How can a small helical protein grip a surface where oily side chains lie among charged groups and exposed backbone? That is the problem posed by this site on a DUF2493 domain-containing protein from Bacillota. A minibinder must cover the nonpolar parts without leaving buried polar groups short of partners.

The target sequence is: MKVAVIGSRSITNIDIERYLPKGITLLITGGAVGIDTIAEKYADRKRIKKQIFFPDYGRYGKSAPLMRNKLIVDNADIVIAIWDGVSTGTNYTVKYAERIGKPFELHIV

The starting binder, 89 residues long, is: QQQQQRRAELEASLEEIERKLPPRHRRYFRQLLRFSRRHPHAGRRAHRRFAERVARRAPPGDKFVVFMLAMIIYNERRRILGPSAEDDQ

Co-folded model of the target and the binder:
Amino acid sequence: MKVAVIGSRSITNIDIERYLPKGITLLITGGAVGIDTIAEKYADRKRIKKQIFFPDYGRYGKSAPLMRNKLIVDNADIVIAIWDGVSTGTNYTVKYAERIGKPFELHIV
Amino acid sequence: QQQQQRRAELEASLEEIERKLPPRHRRYFRQLLRFSRRHPHAGRRAHRRFAERVARRAPPGDKFVVFMLAMIIYNERRRILGPSAEDDQ
Repeated sequence: MKVAVIGSRSITNIDIERYLPKGITLLITGGAVGIDTIAEKYADRKRIKKQIFFPDYGRYGKSAPLMRNKLIVDNADIVIAIWDGVSTGTNYTVKYAERIGKPFELHIV
Repeated sequence: QQQQQRRAELEASLEEIERKLPPRHRRYFRQLLRFSRRHPHAGRRAHRRFAERVARRAPPGDKFVVFMLAMIIYNERRRILGPSAEDDQ
């Protein structure tokens, strides 16, 4: 199962394992601070293969984070979003997943 | 008759989530939850569309919270009660 992990940049110190499904073959994230970094470290500890989509500012300018988030969602079987209750970046990614019918879980912490 | 055990589990979960919310967001949560309870077969799209109606009356800074809370309610209901009969296309 290809699992995208996204979430708020403000969250720096939580155990995300309880939110994750079993059987992850690829962990997908966006290379940002916060949840993305926690997810990368989790994948490293568990020896799970990672795919990181970095924003391409050269191609998309200010839209690069948005375009990157679409790639994250498109390449995942499920999206796990971990939200601080305030961040708008997490909202845009969840909205996209919802619009295209991608399975997702949203957790507030 | 105890089919309602899953419904009780859902209610407890939603009450726990509500307690974590700031007071301002609890008002939106209650509106969205009232919709979900009144429409037991509503799927994801119906929750989104109702959230859009609530968001139209919300201040700009609150509009995204309304959507996220609706999706939290839908996901919790689906997780505990299973898929709804759906979702029209």

All structures and binding effects here are computed estimates that await experimental confirmation.

At the start, the binder's fourth helix lays Phe64, Phe67, Met68, Met71 and Ile72 over a target patch that includes Trp83, Val94, Phe104 and Leu106. From its third helix, Arg44 and Arg48 form salt bridges with target Glu98. Each candidate makes its swaps in the incumbent, the best binder so far.

## Met71Tyr

How does Met71Tyr affect the thermodynamic favourability of binding? It is predicted to go down. The methionine rests against target Phe104, whereas the tyrosine variant has no reliable placement. A rigid ring may fit less easily here than a flexible chain.

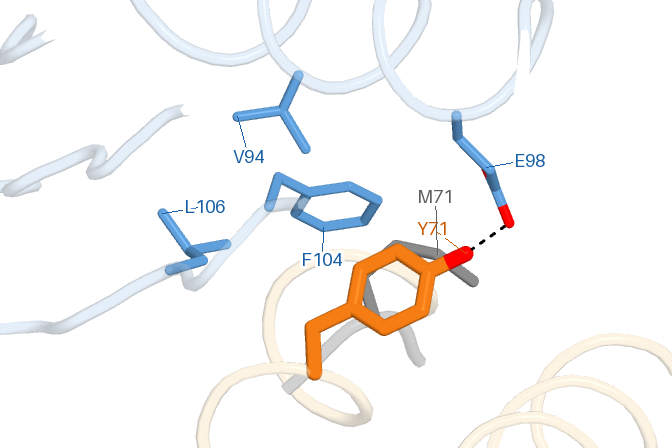
Met71Tyr near target Val94, Glu98, Phe104 and Leu106, with the old side chain gray, the new one orange and target residues blue. Dashes in these pictures mark polar contacts in a single prediction; some don't hold up in repeat predictions, and the text doesn't count them.

## Positions 2, 15, 25 and 75

Does binding get worse or better with Gln2Thr, Glu15Ala, His25Arg and Asn75His? Most likely neither, by prediction, so the incumbent stays. Binder Arg25 gains a hydrogen bond to the backbone of target Gly85, and His75 bonds to that of target Phe104 and Leu106. But the binder shifts and its Arg44 and Arg48 lose some contact with target Glu98, perhaps cancelling the gains.

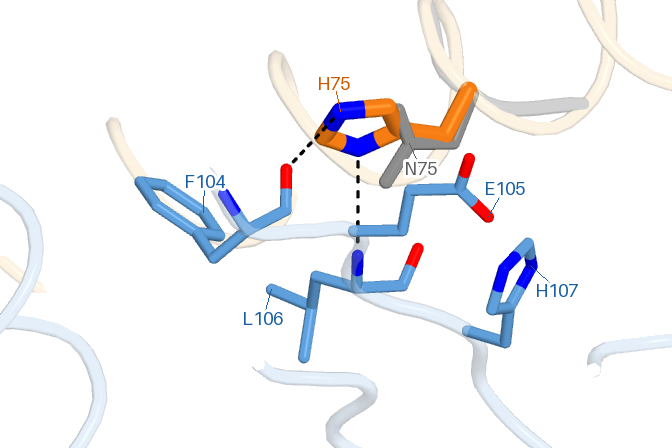
Asn75His beside target Phe104 to His107, with the old binder laid onto the new pose.

## Positions 44, 48 and 75

Do Arg44Ala, Arg48Lys and Asn75Asp weaken or strengthen binding? They weaken predicted binding greatly, and no dependable complex emerges. Alanine cannot keep the salt bridge to target Glu98, and aspartate would bring negative charge near target Glu105. Either could contribute.

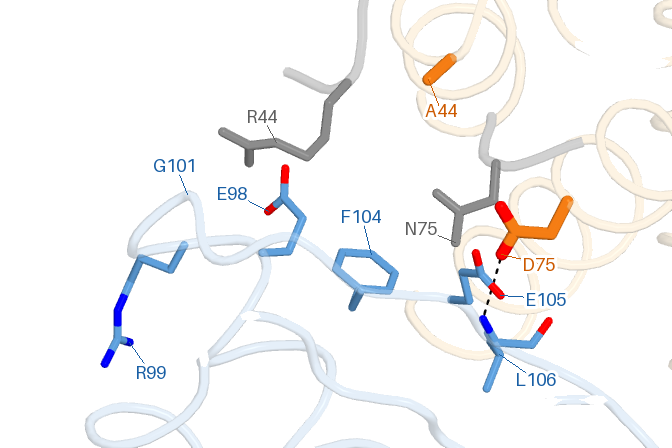
Asn75Asp and Arg44Ala with target Glu98, Phe104, Glu105 and Leu106.

## Positions 71, 73 and 75

Does the candidate with Met71Arg, Ile73Ala and Asn75Asp show enhanced affinity over the incumbent? No, its computed affinity is diminished, and its placement is uncertain. Binder Ile73 has no lasting target contact, but the other swaps put charges near target Phe104, where shedding their water may be costly.

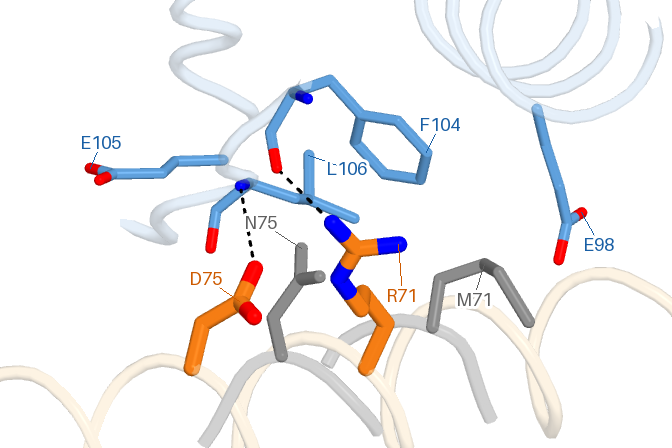
Met71Arg and Asn75Asp with target Glu98, Phe104, Glu105 and Leu106.

## Phe67Asn

What does Phe67Asn do to binding? It weakens it in the model, leaving no clear docking position. The phenylalanine covers Val94, Lys95 and Glu98 on a target helix. Even lysine and glutamate have nonpolar stems, which a short, polar asparagine probably covers poorly.

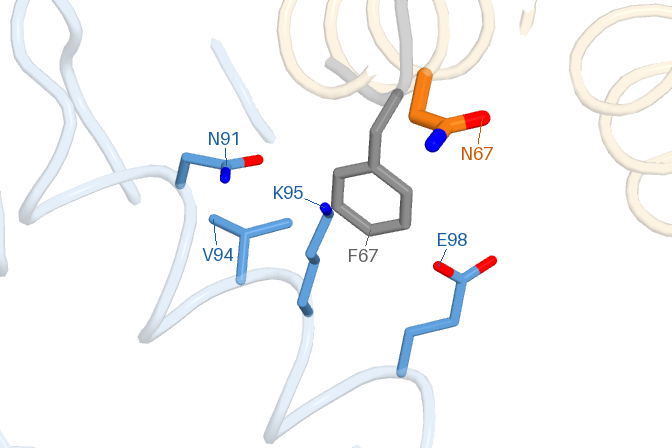
Phe67Asn with target Asn91, Val94, Lys95 and Glu98.

## Glu52Tyr

How is the favourability of binding affected by Glu52Tyr? It is expected to fall. Glu52, on the binder's third helix, makes no persistent contact with the target, and the variant cannot be placed reliably. The contacts do not explain this loss.

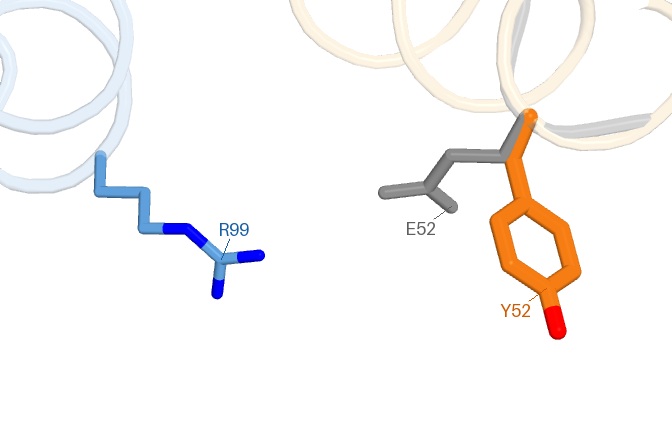
Glu52Tyr near target Arg99, with the variant laid onto the incumbent's pose.

## Positions 21, 64, 67 and 71

Is binding worse or better with Leu21Phe, Phe64Asp, Phe67Asp and Met71Val? Much worse, the prediction says, with no settled arrangement. Binder Phe64 normally lies against target Trp83, Val86, Thr88 and Asn91. Turning both it and binder Phe67 into carboxylates plausibly strips away nonpolar cover, though no single swap can be blamed.

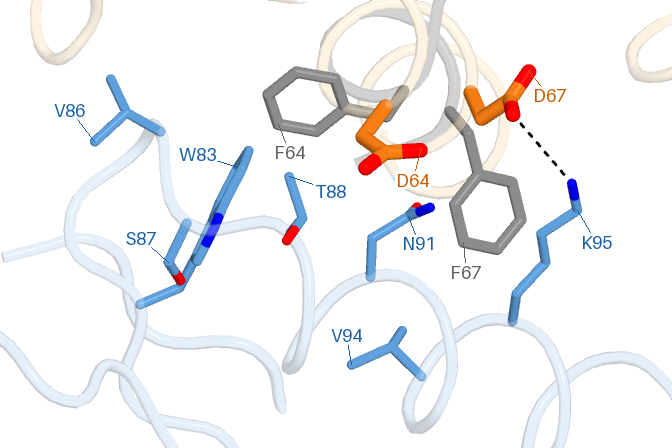
Phe64Asp and Phe67Asp with target Trp83, Val86, Asn91, Val94 and Lys95.

## Leu21Tyr

Does Leu21Tyr weaken or strengthen binding? It weakens modelled binding sharply. This binder loop residue only grazes target Ile108, yet with tyrosine the docking becomes uncertain. The loop may lack room for a ring, but so light a contact hardly explains so large a loss.

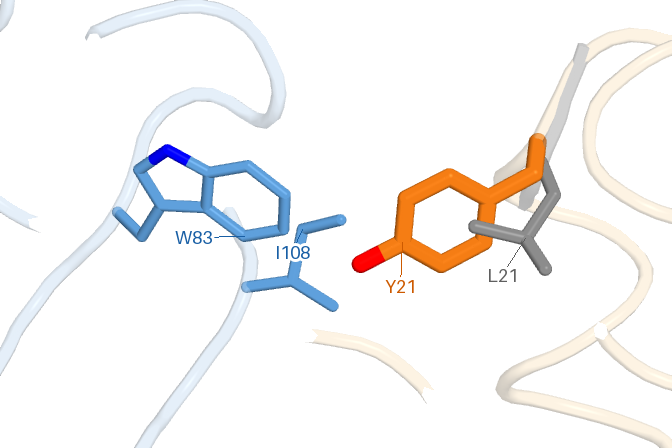
Leu21Tyr near target Trp83 and Ile108, with the variant laid onto the incumbent's pose.

## Positions 48, 52, 64 and 67

Do Arg48Leu, Glu52Ile, Phe64Leu and Phe67Gln enhance affinity? No, predicted affinity is greatly diminished, and the new contacts cannot be trusted. The candidate gives up a charge partner for target Glu98 along with the rings that cover target Trp83 and Val94, so several losses may add up.

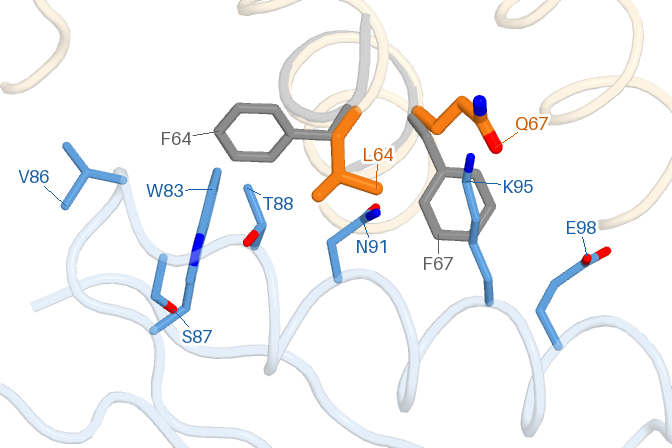
Phe64Leu and Phe67Gln near target Trp83, Asn91, Lys95 and Glu98, laid onto the incumbent's pose.

## Asn75Ser

What does Asn75Ser do to binding? It strengthens predicted binding greatly, and this candidate becomes the incumbent. Asparagine only brushes the target strand from Phe104 to Leu106. Serine nestles against target Glu105 and hydrogen bonds to the backbone of Leu106, while binder Met71 gains contact with target Val94. His75 also reaches that backbone in an earlier candidate, without a net gain, so serine's advantage may lie in making the bond with a short side chain that lets the helix sit close.

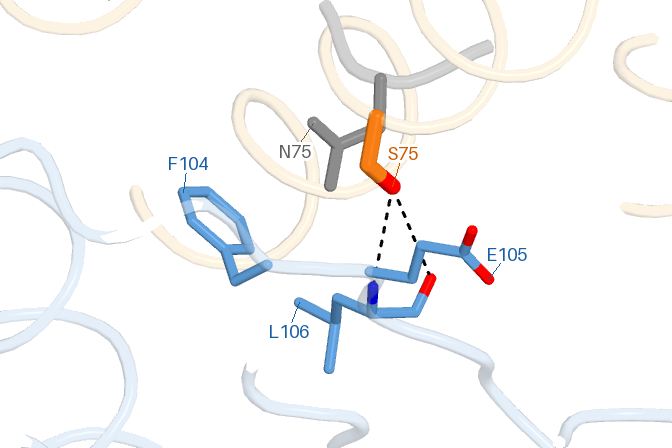
Asn75Ser with target Phe104, Glu105 and Leu106.

## Positions 44, 67, 74 and 76

How do Arg44Phe, Phe67Tyr, Tyr74Phe and Glu76Asp affect the favourability of binding? It goes down steeply in the model. Binder position 44 loses its salt bridge and backbone hydrogen bond to target Glu98, and position 74 leaves target Phe104. The new Tyr67 hydrogen bonds to target Glu98, but it and binder Met68 and Met71 all lose target Val94. The added polar bond apparently cannot repay these losses.

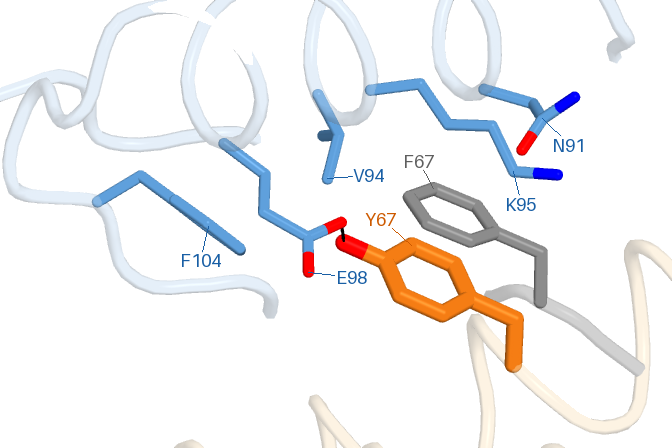
Phe67Tyr with target Val94, Lys95, Glu98 and Phe104.

## Positions 44, 48 and 71

Does binding get worse or better with Arg44Ser, Arg48Lys and Met71Lys? Worse, most likely, according to the calculation. Both lysines form salt bridges with target Glu98, but binder Ser44 loses touch with the target. Binder Phe64 also leaves target Trp83, Phe67 leaves target Val94 and Lys95, and binder Arg79 approaches the like-charged target Arg18. Charge pairing seems insufficient to offset this.

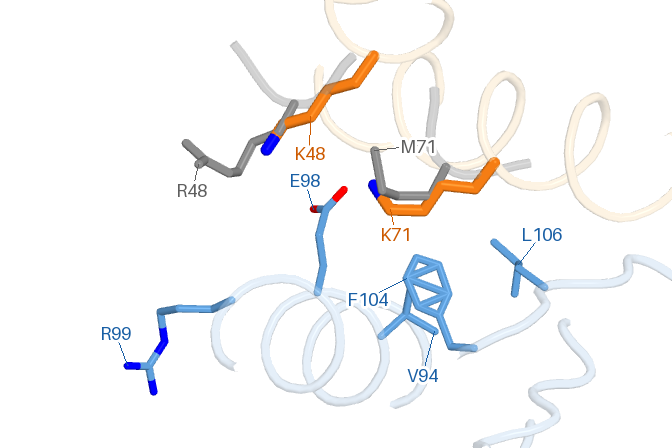
Met71Lys and Arg48Lys with target Val94, Glu98, Phe104 and Leu106.

## Positions 44, 64, 67 and 75

Do Arg44Val, Phe64Trp, Phe67Trp and Ser75Asp weaken or strengthen binding? They are predicted to weaken it severely, leaving the complex ill defined. The arginine that pairs with target Glu98 and the serine that bonds to target Leu106 are both gone, and the larger rings may crowd the interface.

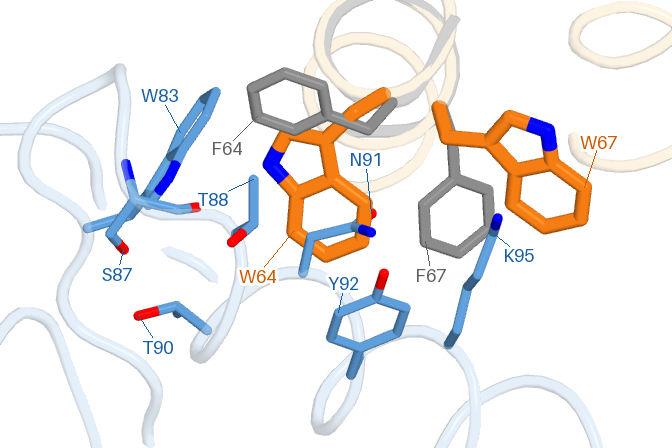
Phe64Trp and Phe67Trp near target Trp83, Asn91 and Lys95, laid onto the incumbent's pose.

## Positions 44, 71 and 75

Does the candidate with Arg44His, Met71Phe and Ser75Asp show enhanced affinity? No, computed affinity is much diminished, and no convincing fit appears. The incumbent's Met71 lies among target Val94, Glu98 and Phe104, where a ring may sit awkwardly. Aspartate, unlike serine, also cannot donate a hydrogen bond from its side chain.

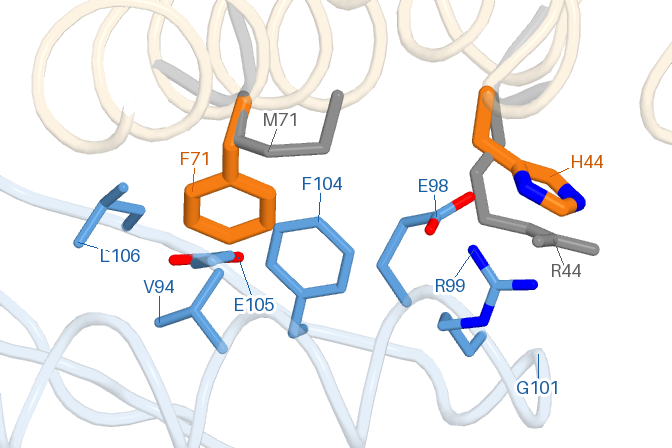
Met71Phe and Arg44His near target Val94, Glu98 and Phe104, laid onto the incumbent's pose.

## Positions 67, 75 and 79

What do Phe67Tyr, Ser75Asn and Arg79Glu do to binding? They weaken it greatly in the prediction, and the binder's position becomes doubtful. Undoing the helpful serine is a likely cause, and binder Glu79 could also repel target Glu105, which the arginine lightly touches.

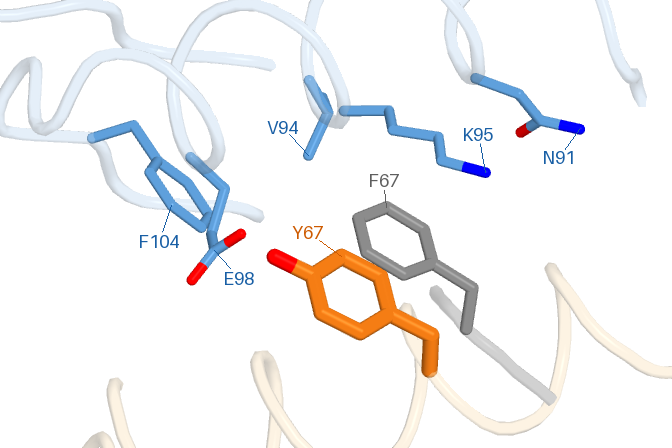
Phe67Tyr with target Asn91, Val94, Lys95, Glu98 and Phe104.

## Positions 21, 44 and 64

How is the favourability of binding affected by Leu21Lys, Arg44Ala and Phe64Leu? It is computed to drop a long way. Binder Lys21 still only skims target Ile108. Ala44 touches target Phe104 but forfeits the bonds to Glu98, which binder Phe67 also leaves, and Leu64 no longer reaches target Val86. The looser hold on Glu98 is one plausible contributor.

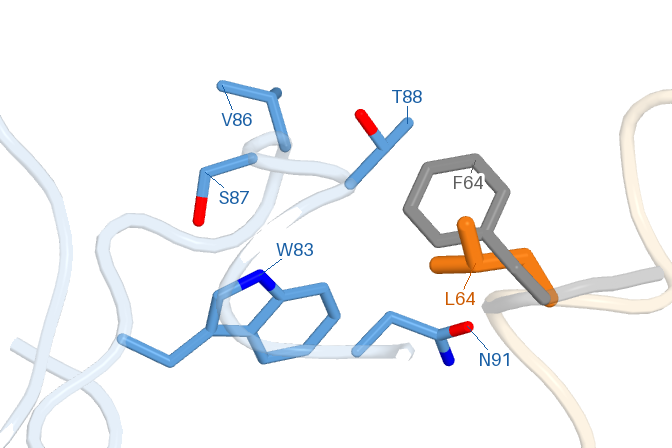
Phe64Leu with target Trp83, Val86, Thr88 and Asn91.

## Positions 18, 50 and 72

Is binding worse or better with Glu18Ala, Phe50Ala and Ile72Ala? Better, by prediction, and all three swaps pass into the new incumbent. Binder positions 18 and 50 have no regular target contact before or after, while Ala72 keeps target Leu106 and Ile108 but loses Trp83.

The binder also shifts. Its Lys20 hydrogen bonds to the backbone of target Val109, and its Leu21 and Pro22 meet target Gly85 and Val86, while its Arg44 and Arg48 give up some contact with target Glu98. Less bulk may permit this reseating, though the responsible swap is not isolated.

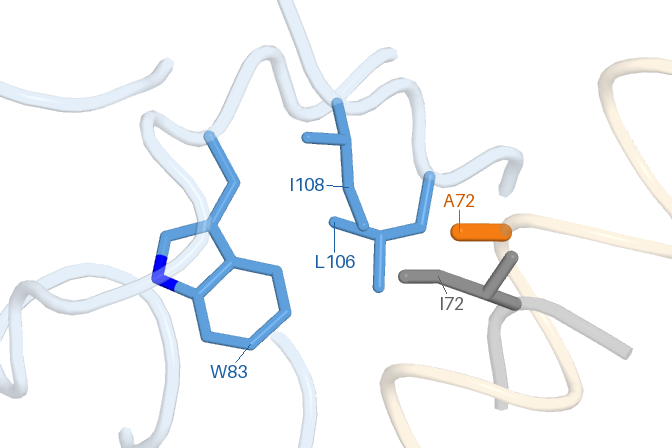
Ile72Ala with target Trp83, Leu106 and Ile108.

## Arg79Trp

Does Arg79Trp weaken or strengthen binding? It weakens predicted binding greatly. Binder Arg79 lies against target Arg18, Tyr19 and His107, despite the like charge of Arg18. Tryptophan keeps only the Arg18 contact, and binder Arg78 loses its salt bridge to target Glu105. Relieving the repulsion seems to cost more than it saves.

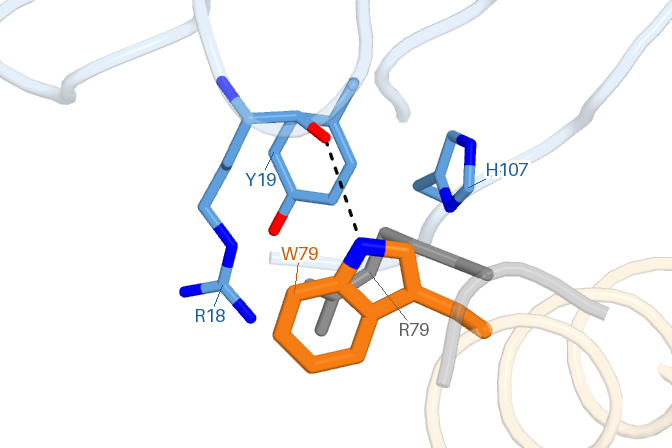
Arg79Trp with target Arg18, Tyr19 and His107.

## Positions 2, 17, 25 and 75

Do Gln2Thr, Ile17Lys, His25Arg and Ser75Thr enhance affinity over the incumbent? Yes, modelled affinity is enhanced, and all four are kept. Binder Thr75 retains the backbone bond to target Leu106 and fits against Glu105, Leu106 and His107, plausibly helped by its extra methyl group. Binder Lys17 adds a hydrogen bond to the backbone of target Ile108, and Arg25 bonds to that of target Val86 as well as Gly85. Binder Thr2 makes no lasting contact.

Together these gains appear to outweigh the contacts that binder Met71, Arg78 and Arg79 lose with target Leu106, Glu105 and Arg18, respectively.

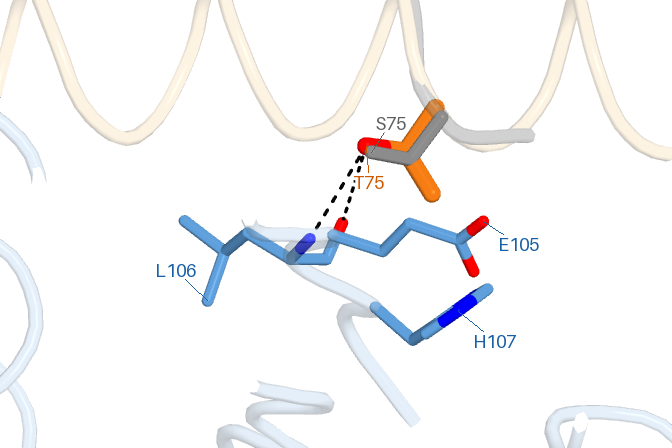
Ser75Thr with target Glu105, Leu106 and His107.

## What does this target want?

That last candidate is the best overall, with far stronger predicted binding than the start. It carries Gln2Thr, Ile17Lys, Glu18Ala, His25Arg, Phe50Ala, Ile72Ala and Asn75Thr.

Its sequence is: QTQQQRRAELEASLEEKARKLPPRRRRYFRQLLRFSRRHPHAGRRAHRRAAERVARRAPPGDKFVVFMLAMAIYTERRRILGPSAEDDQ

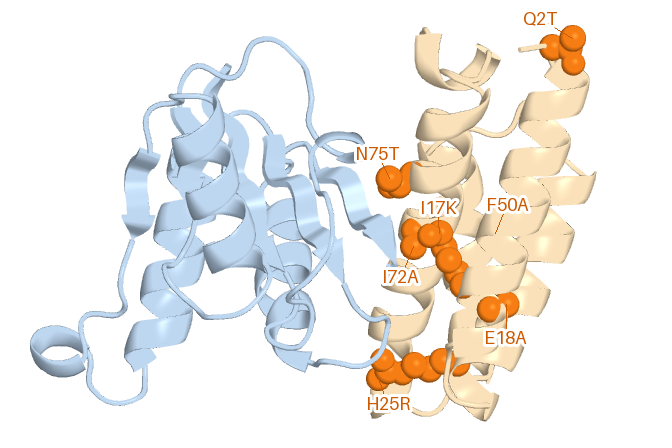
The final complex, with the target pale blue, the binder pale orange and side chains that differ from the start as orange spheres.

The predictions favour a nonpolar face on the binder's fourth helix, with phenylalanines at 64 and 67 and flexible methionines at 68 and 71 covering target Trp83, Val94, Phe104 and Leu106. Alanine suffices at 72, at least with its accompanying swaps. The clearest single lesson is a small hydroxyl side chain at binder position 75, bonded to the backbone of target Leu106.

Around this core, they favour keeping binder Arg44 opposite target Glu98 and Arg79 against target Tyr19. Long hydrogen bond donors at binder positions 17 and 25 reach exposed target backbone, though their benefit is seen only in combination.

They argue against tyrosine at binder positions 21, 52 or 71, asparagine at 67 and tryptophan at 79. Aspartate at 75 and charges in the nonpolar face also look best avoided, since every combination containing them is predicted to bind less well.